Interviewer: The target is a bacterial DUF1877 family protein: MSMIGNYRRVEKQRLDALLSDLDGLAEFLYPESEEDPSRYLDIDKSWHLIHFLLNRETWEGEWPLSAVVFGGVELGEEDMGYGPARYLRPEEVGEVASALSAIPASDLLERWNSSAIAAAEIYPGFWAGGSDDREYIRSNYESLREFFRAAALSGEAMILYVS

The starting minibinder is: GMSAPGITLALGYYRHEGRELLEARGDRASKSAFEASVEELRAGIQRLREADGAANSGLSPRERAERRERAKREALRLLERVREAYREIKAQ

Predicted starting complex, target first:
């Protein structure tokens, strides 16, 4: 069983509609087909290590970098596997995007300390630290940075969930 | 610090990983202790949510902040107990 990090860009009006009627949330998060794939990002199992490298804490951190993975206000109480989905409003997306822009992937990867990662019990628990692991993190982190940047430029909100 | 969403995700992680290990090992006593710690944290998270997003309670802003901080400290303590139970399973 896997824990997958998911992100969806959403226009402010669409977020407001979802907030006023949560019945549509499941179809929004798990549609039968992606009408706009550019507004969906799956960072696979990289979420926990990305959080750890950004915040230097296993589960803790400070706004805005802690919000990259664990941020947002809960959308109802329905559990999407690992807690409810969460949302960030456009102004918050802008703050997160600005913080991510200040940390290129090369800087993030300089923080890699294999013994600290092992001691912190970072999901999925077998980070060897070789070039494949580093490229896996680099690629997902760059996608995440760009996803937040694009959302911020468009004045969009973000919905985050782990499935 | 941690938010209620962050603590909830941490619970999900340790619950998932702990149950995977327990399924492989089949230790009934460890399963019972672990599941008790998970349920205590789940309840603590609910209390934190009530403190964070409670409707009009009649409390002053200072009193609401104090209740929120107490609920948060308790949830974090309960999370540490889950982490400890998880590590005991791993050490088996």
């Amino acid at each position: 069983m896997s824990m997958i990090g998911n992100y969806r860009r959403v226009e402010k009006q669409r977020l407001d509609a979802l907030l006023s009627d949560l019945d549509g949330l499941a179809e929004f998060l798990y549609p039968e087909s992606e009408e706009d794939p550019s507004r969906y990002l799956d960072i696979d199992k990289s979420w926990h290590l990305i959080h750890f490298l950004l915040n230097r804490e296993t589960w803790e951190g400070e706004w805005p970098l802690s919000a990259v993975v664990f941020g947002g206000v809960e959308l109802g109480e329905e559990d999407m596997g690992y807690g409810p989905a969460r949302y960030l409003r456009p102004e918050e997306v802008g703050e997160v995007a600005s913080a991510l822009s200040a940390i290129p992937a090369s800087d993030l990867l300089e923080r890699w300390n294999s013994s600290a990662i092992a001691a912190a019990e970072i999901y999925p628990g077998f980070w060897a630290g070789g070039s494949d692991d580093r490229e896996y993190i680099r690629s997902n982190y760059e996608s995440l940075r760009e996803f937040f940047r694009a959302a911020a430029l468009s004045g969009e909100a973000m919905i985050l969930y782990v499935s | 610090g941690m938010s209620a969403p962050g603590i909830t995700l941490a619970l999900g992680y340790y619950r998932h990983e702990g149950r995977e290990l327990l399924e492989a090992r089949g230790d009934r006593a460890s399963k019972s202790a672990f599941e008790a710690s998970v349920e205590e944290l789940r309840a603590g998270i609910q209390r934190l949510r009530e403190a964070d997003g409670a409707a009009n309670s009649g409390l002053s802003p200072r009193e609401r902040a104090e209740r929120r901080e107490r609920a948060k400290r308790e949830a974090l303590r309960l999370l540490e107990r889950v982490r400890e139970a998880y590590r005991e399973i791993k050490a088996q």

Designer: All structures and binding outcomes here are computed estimates, and none has been measured.

Interviewer: How would binding shift if the binder took on alanine 4 to proline?

Designer: It would probably not shift, so alanine stays. Ala4, in the binder's first helix, only grazes the target's Glu74, and proline finds no lasting partner, so little seems to be at stake.

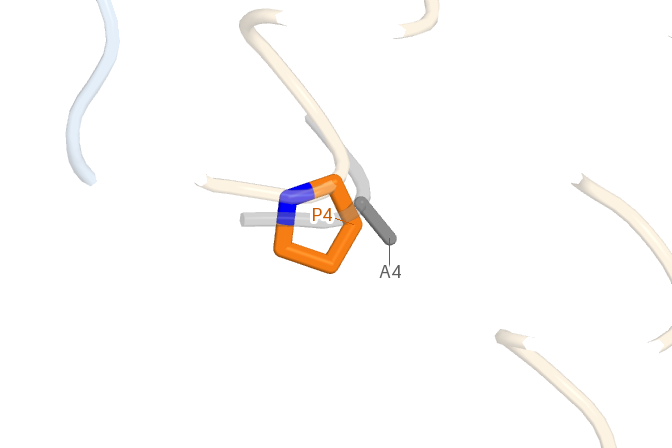
Alanine 4 to proline, with old side chains gray, new ones orange and target residues blue in these close-ups, though here none is near enough to draw. Throughout, dashed lines are the polar contacts of just the one model drawn; the text follows the consensus of the predictions, so the two can differ.

Interviewer: After arginine 15 to phenylalanine, how well does this binder bind?

Designer: Probably better, making this the best design so far. Arg15, on the first helix, only brushes the target's Asp79 and Gly81, and phenylalanine makes no steady contact. The contacts don't explain the gain.

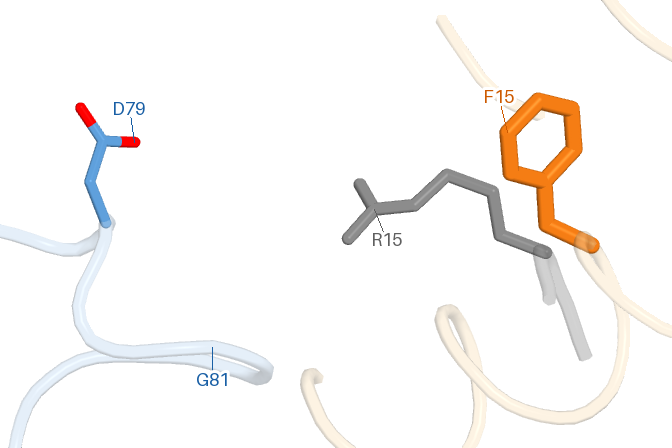
Arginine 15 to phenylalanine, with the target's Asp79 and Gly81.

Interviewer: Does tyrosine 14 to phenylalanine raise, lower or preserve binding?

Designer: It is predicted to lower it sharply, so tyrosine stays. The binder's Tyr14 lies against the target's Trp59 and hydrogen-bonds to it. Phenylalanine lacks only the hydroxyl, yet loses the bond and most of the packing, suggesting that the bond holds the ring in place.

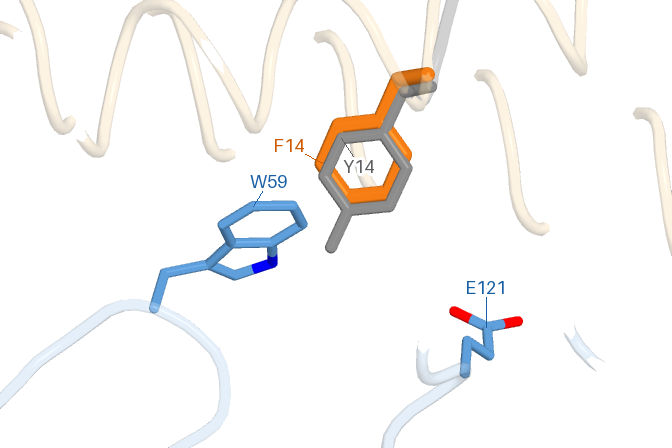
Tyrosine 14 to phenylalanine, with the target's Trp59 and Glu121.

Interviewer: What would leucine 9 to valine do?

Designer: Binding would probably strengthen, and valine is carried forward. Leu9, on the first helix, contacts the target's Phe70 and Val162. Valine keeps both and also meets Trp47 and Trp59, so the shorter side chain seems to fit this hydrophobic pocket more snugly.

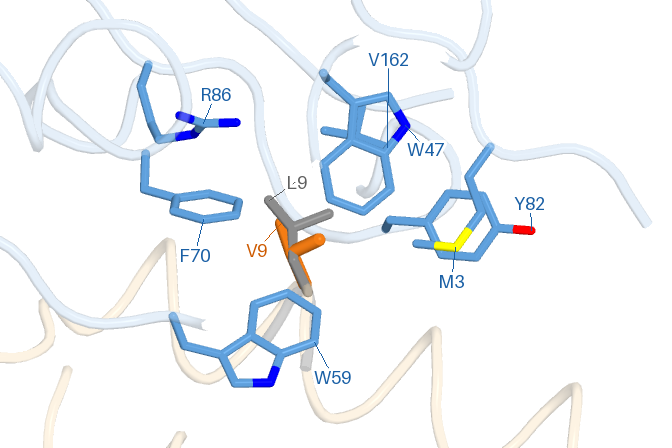
Leucine 9 to valine, with target residues including Trp47, Trp59, Phe70 and Val162.

Interviewer: How well does it bind after methionine 2 to leucine?

Designer: Probably far less well, so methionine stays. Both residues, in the binder's opening loop, rest against the target's Trp59 and Glu60. Methionine's flexible, unbranched chain may fit better, but the contacts alone don't account for the drop.

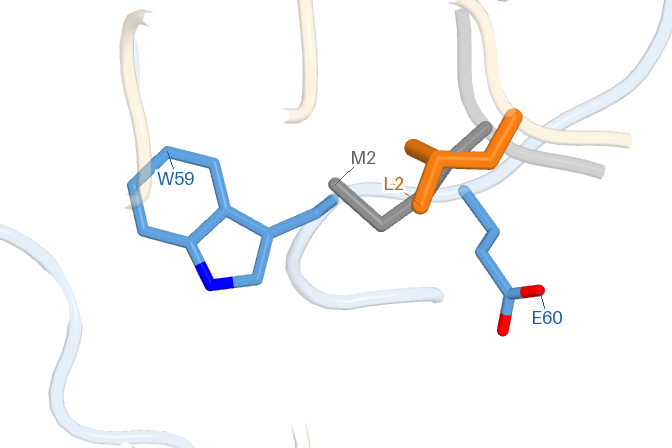
Methionine 2 to leucine, with the target's Trp59 and Glu60.

Interviewer: The next step pairs valine 9 to phenylalanine with tyrosine 14 to glutamate. Do they raise, lower or preserve binding?

Designer: They lower predicted binding greatly, and neither is kept. No reliable bound arrangement emerges. Phenylalanine may overfill valine's pocket, while glutamate removes the ring that lies against the target's Trp59. Either could be responsible.

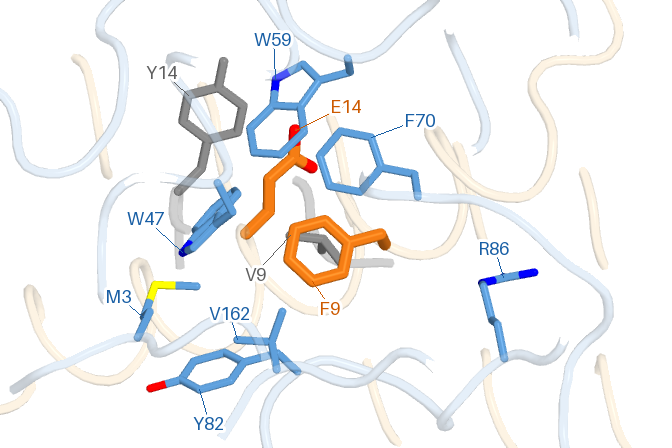
Valine 9 to phenylalanine and tyrosine 14 to glutamate, with target residues including Trp47, Trp59 and Phe70.

Interviewer: How would binding shift with proline 5 to valine?

Designer: It would likely weaken a great deal, so proline stays. Pro5, early in the first helix, touches the target's Glu74 and Arg86. Valine keeps these and adds Phe70, but the binder's Ser3 loses its hydrogen bond to the Phe70 backbone, and its Lys90 loses a salt bridge to Glu121, although its Arg83 gains one. Proline's rigidity may help position the opening loop.

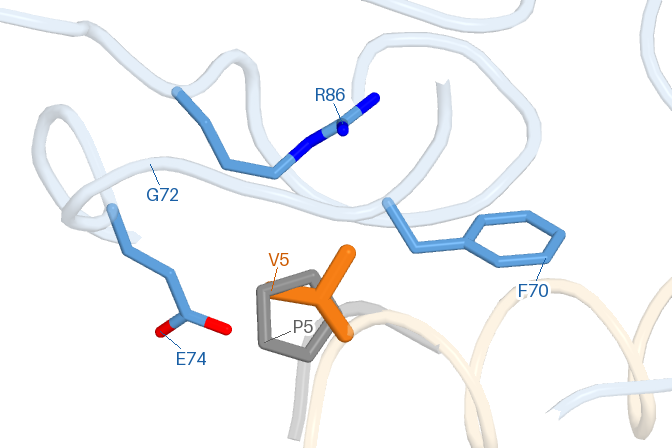
Proline 5 to valine, with the target's Phe70, Gly72, Glu74 and Arg86.

Interviewer: After alanine 4 to arginine and glutamate 17 to aspartate, how well does it bind?

Designer: Probably better, and both join the best design so far. Neither first-helix position had a steady contact just beforehand. Now Arg4 forms a salt bridge with the target's Glu74, and Asp17 touches its Met1. The binder's Lys90 gives up its bridge to Glu121. The new charge pair is a plausible benefit, but neither mutation is isolated.

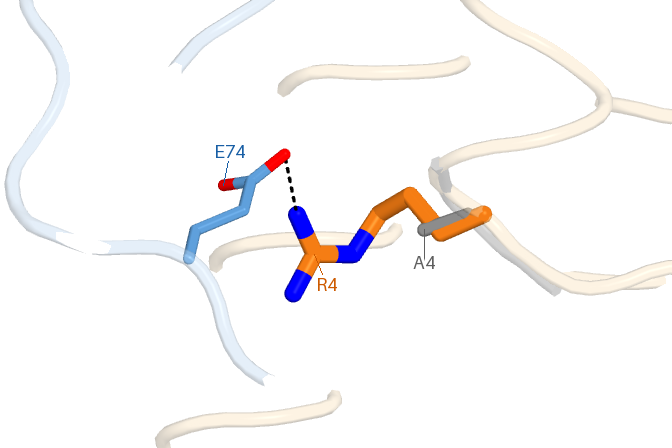
Alanine 4 to arginine, with the target's Glu74.

Interviewer: Does alanine 10 to tryptophan raise, lower or preserve binding?

Designer: It lowers it steeply in the prediction, so alanine stays. Both side chains meet the target's Trp59, but with tryptophan the binder's Gly1 and Ser3 lose their hydrogen bonds to Gly61, Glu62 and Phe70. The binder's Arg4 also ends up near the target's like-charged Arg86. The bulky ring apparently pushes this end of the binder out of place.

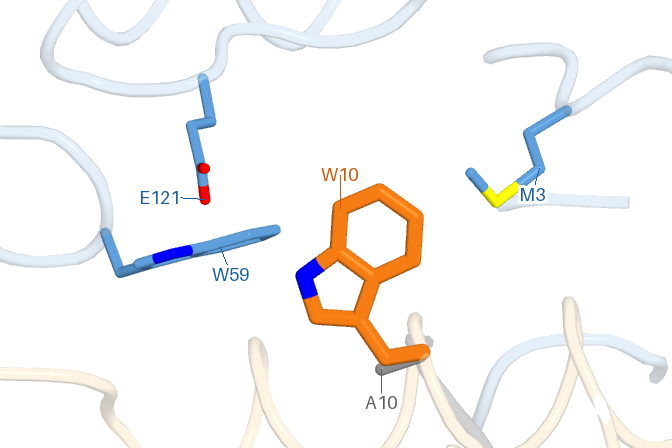
Alanine 10 to tryptophan, with the old binder laid onto the new pose and the target's Met3, Trp59 and Glu121.

Interviewer: What if the binder took on methionine 2 to phenylalanine and serine 3 to glutamate?

Designer: Binding would likely weaken, and both are dropped. The binder's Met2 rested on the target's Trp59, and its Ser3 bonded to the Phe70 backbone. Neither replacement holds a contact, the binder shifts, and its Gly1 lets go of the target's Gly61 and Glu62. New contacts elsewhere apparently don't make up for the loosened loop.

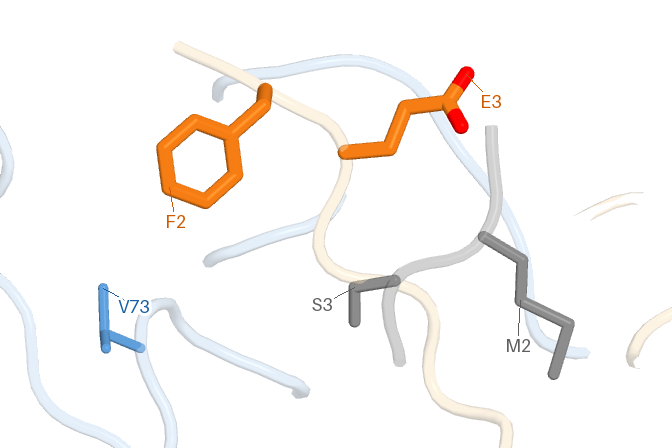
Methionine 2 to phenylalanine and serine 3 to glutamate, with the old binder laid onto the new pose and the target's Val73.

Interviewer: How well does it bind after glycine 6 to lysine and glutamate 20 to tyrosine?

Designer: Probably much less well, so neither stays. The binder's Gly6 lies just within reach of the target's Trp59 and Phe70, and its Glu20 hydrogen-bonds to the backbone of Met1. The mutant has no dependable predicted placement. Lysine may lack room, or the Glu20 bond may be missed.

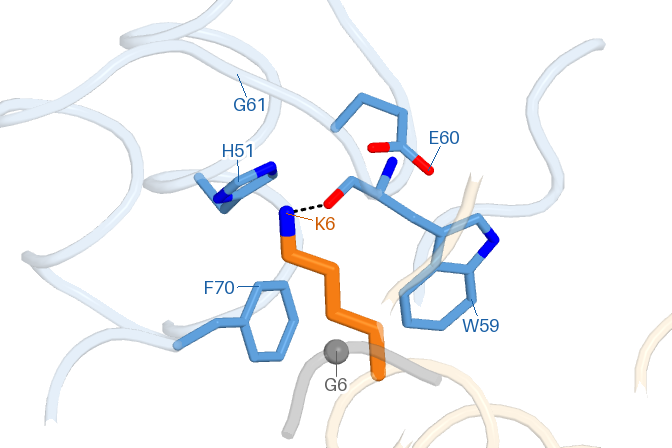
Glycine 6 to lysine, with target residues including Trp59 and Phe70.

Interviewer: Do glycine 12 to methionine and tyrosine 13 to alanine raise, lower or preserve binding?

Designer: They are expected to lower it greatly, and both are discarded. Methionine rests on the target's Tyr82, which glycine only skimmed. But the binder's Tyr13 touched the target's Met3, His48, Trp59 and Tyr123 and bonded to the Glu121 backbone, whereas alanine reaches only Met3. Losing that ring is the likelier cause, though this step doesn't isolate it.

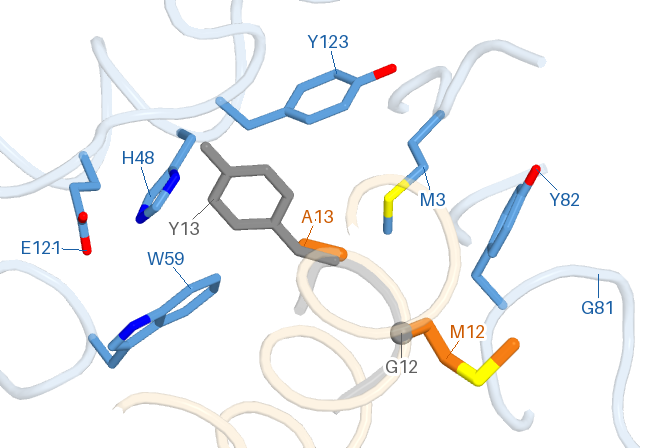
Glycine 12 to methionine and tyrosine 13 to alanine, with target residues including Met3, Trp59, Tyr82 and Tyr123.

Interviewer: How would binding shift with histidine 16 to aspartate and tyrosine 86 to tryptophan?

Designer: It would probably strengthen, and both are carried forward. Asp16 keeps histidine's contacts with the target's Met1 and Tyr82, and adds a hydrogen bond to Tyr82. On the binder's third helix, Trp86 lies against the target's Glu121, which tyrosine hardly reached, and Lys90 regains its salt bridge there. Either mutation, or both, may help.

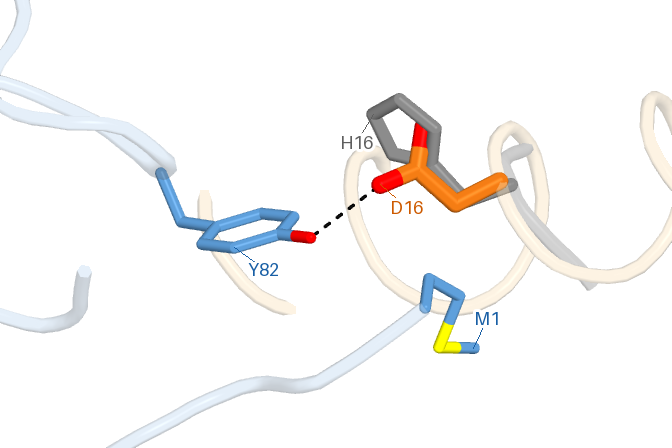
Histidine 16 to aspartate, with the target's Met1 and Tyr82.

Interviewer: After aspartate 16 to isoleucine and glutamate 20 to phenylalanine, how well does it bind?

Designer: Probably less well, so both acidic residues stay. The replacements still touch the target's Met1, and isoleucine still meets Tyr82, but the hydrogen bonds to Tyr82 and the Met1 backbone disappear. This patch seems to reward polar partners over hydrophobic contact alone.

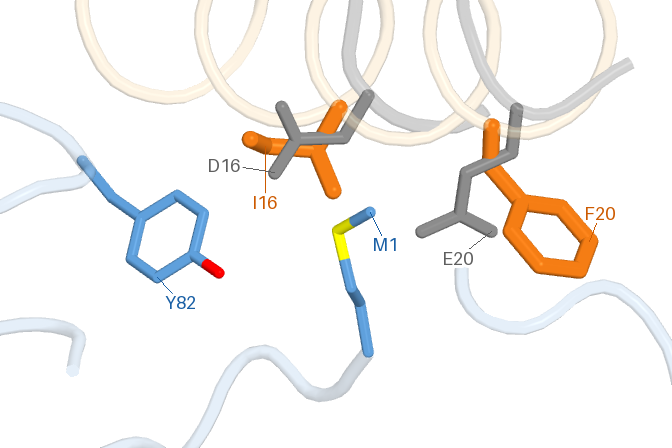
Aspartate 16 to isoleucine and glutamate 20 to phenylalanine, with the target's Met1 and Tyr82.

Interviewer: Does glycine 12 to tryptophan raise, lower or preserve binding?

Designer: It likely preserves it, and glycine stays. Tryptophan settles against the target's Tyr82, but other contacts slip, including the binder's Val9 with Val162, perhaps cancelling the gain. This tolerance of bulk also points to the loss of Tyr13 as the problem in the earlier pair.

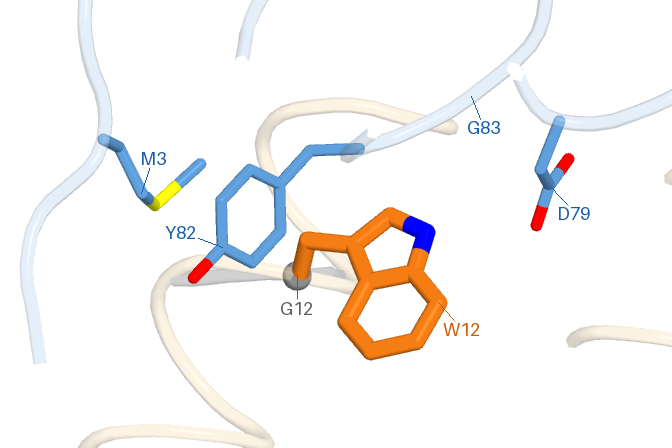
Glycine 12 to tryptophan, with the target's Met3, Asp79, Tyr82 and Gly83.

Interviewer: Which design is best overall?

Designer: The one carrying Arg4, Val9, Phe15, Asp16, Asp17 and Trp86. It is predicted to bind far better than the start, with a confidently modelled interface: GMSRPGITVALGYYFDDGRELLEARGDRASKSAFEASVEELRAGIQRLREADGAANSGLSPRERAERRERAKREALRLLERVREAWREIKAQ

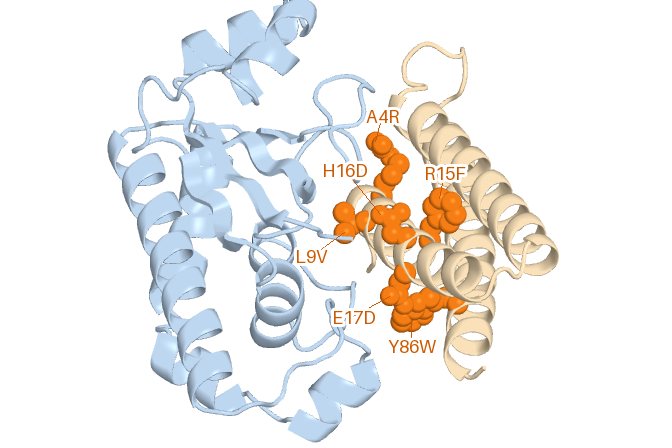
The final complex, with the target pale blue, the binder pale orange and side chains that differ from the start as orange spheres.

Interviewer: What does this target want from a binder?

Designer: The predictions favor a first helix fitted closely around the target's Trp59. That means compact, hydrophobic Val9 in the pocket with Trp47, Phe70 and Val162, small residues at 10 and probably 6, and tyrosines at 13 and 14 that both pack and hydrogen-bond. They also favor Met2 and Pro5, with Gly1 and Ser3 bonding the opening loop to the target.

Around that core, though the evidence is less direct, they favor acidic residues at binder positions 16 and 20 for the target's Tyr82 and Met1, Arg4 and Arg49 facing its Glu74, and Trp86 with positive third-helix residues around its Glu121. Phe15 is favored for no clear reason. They argue against crowding Trp59, loosening the opening loop, or trading hydrogen bonds for hydrophobic contact alone.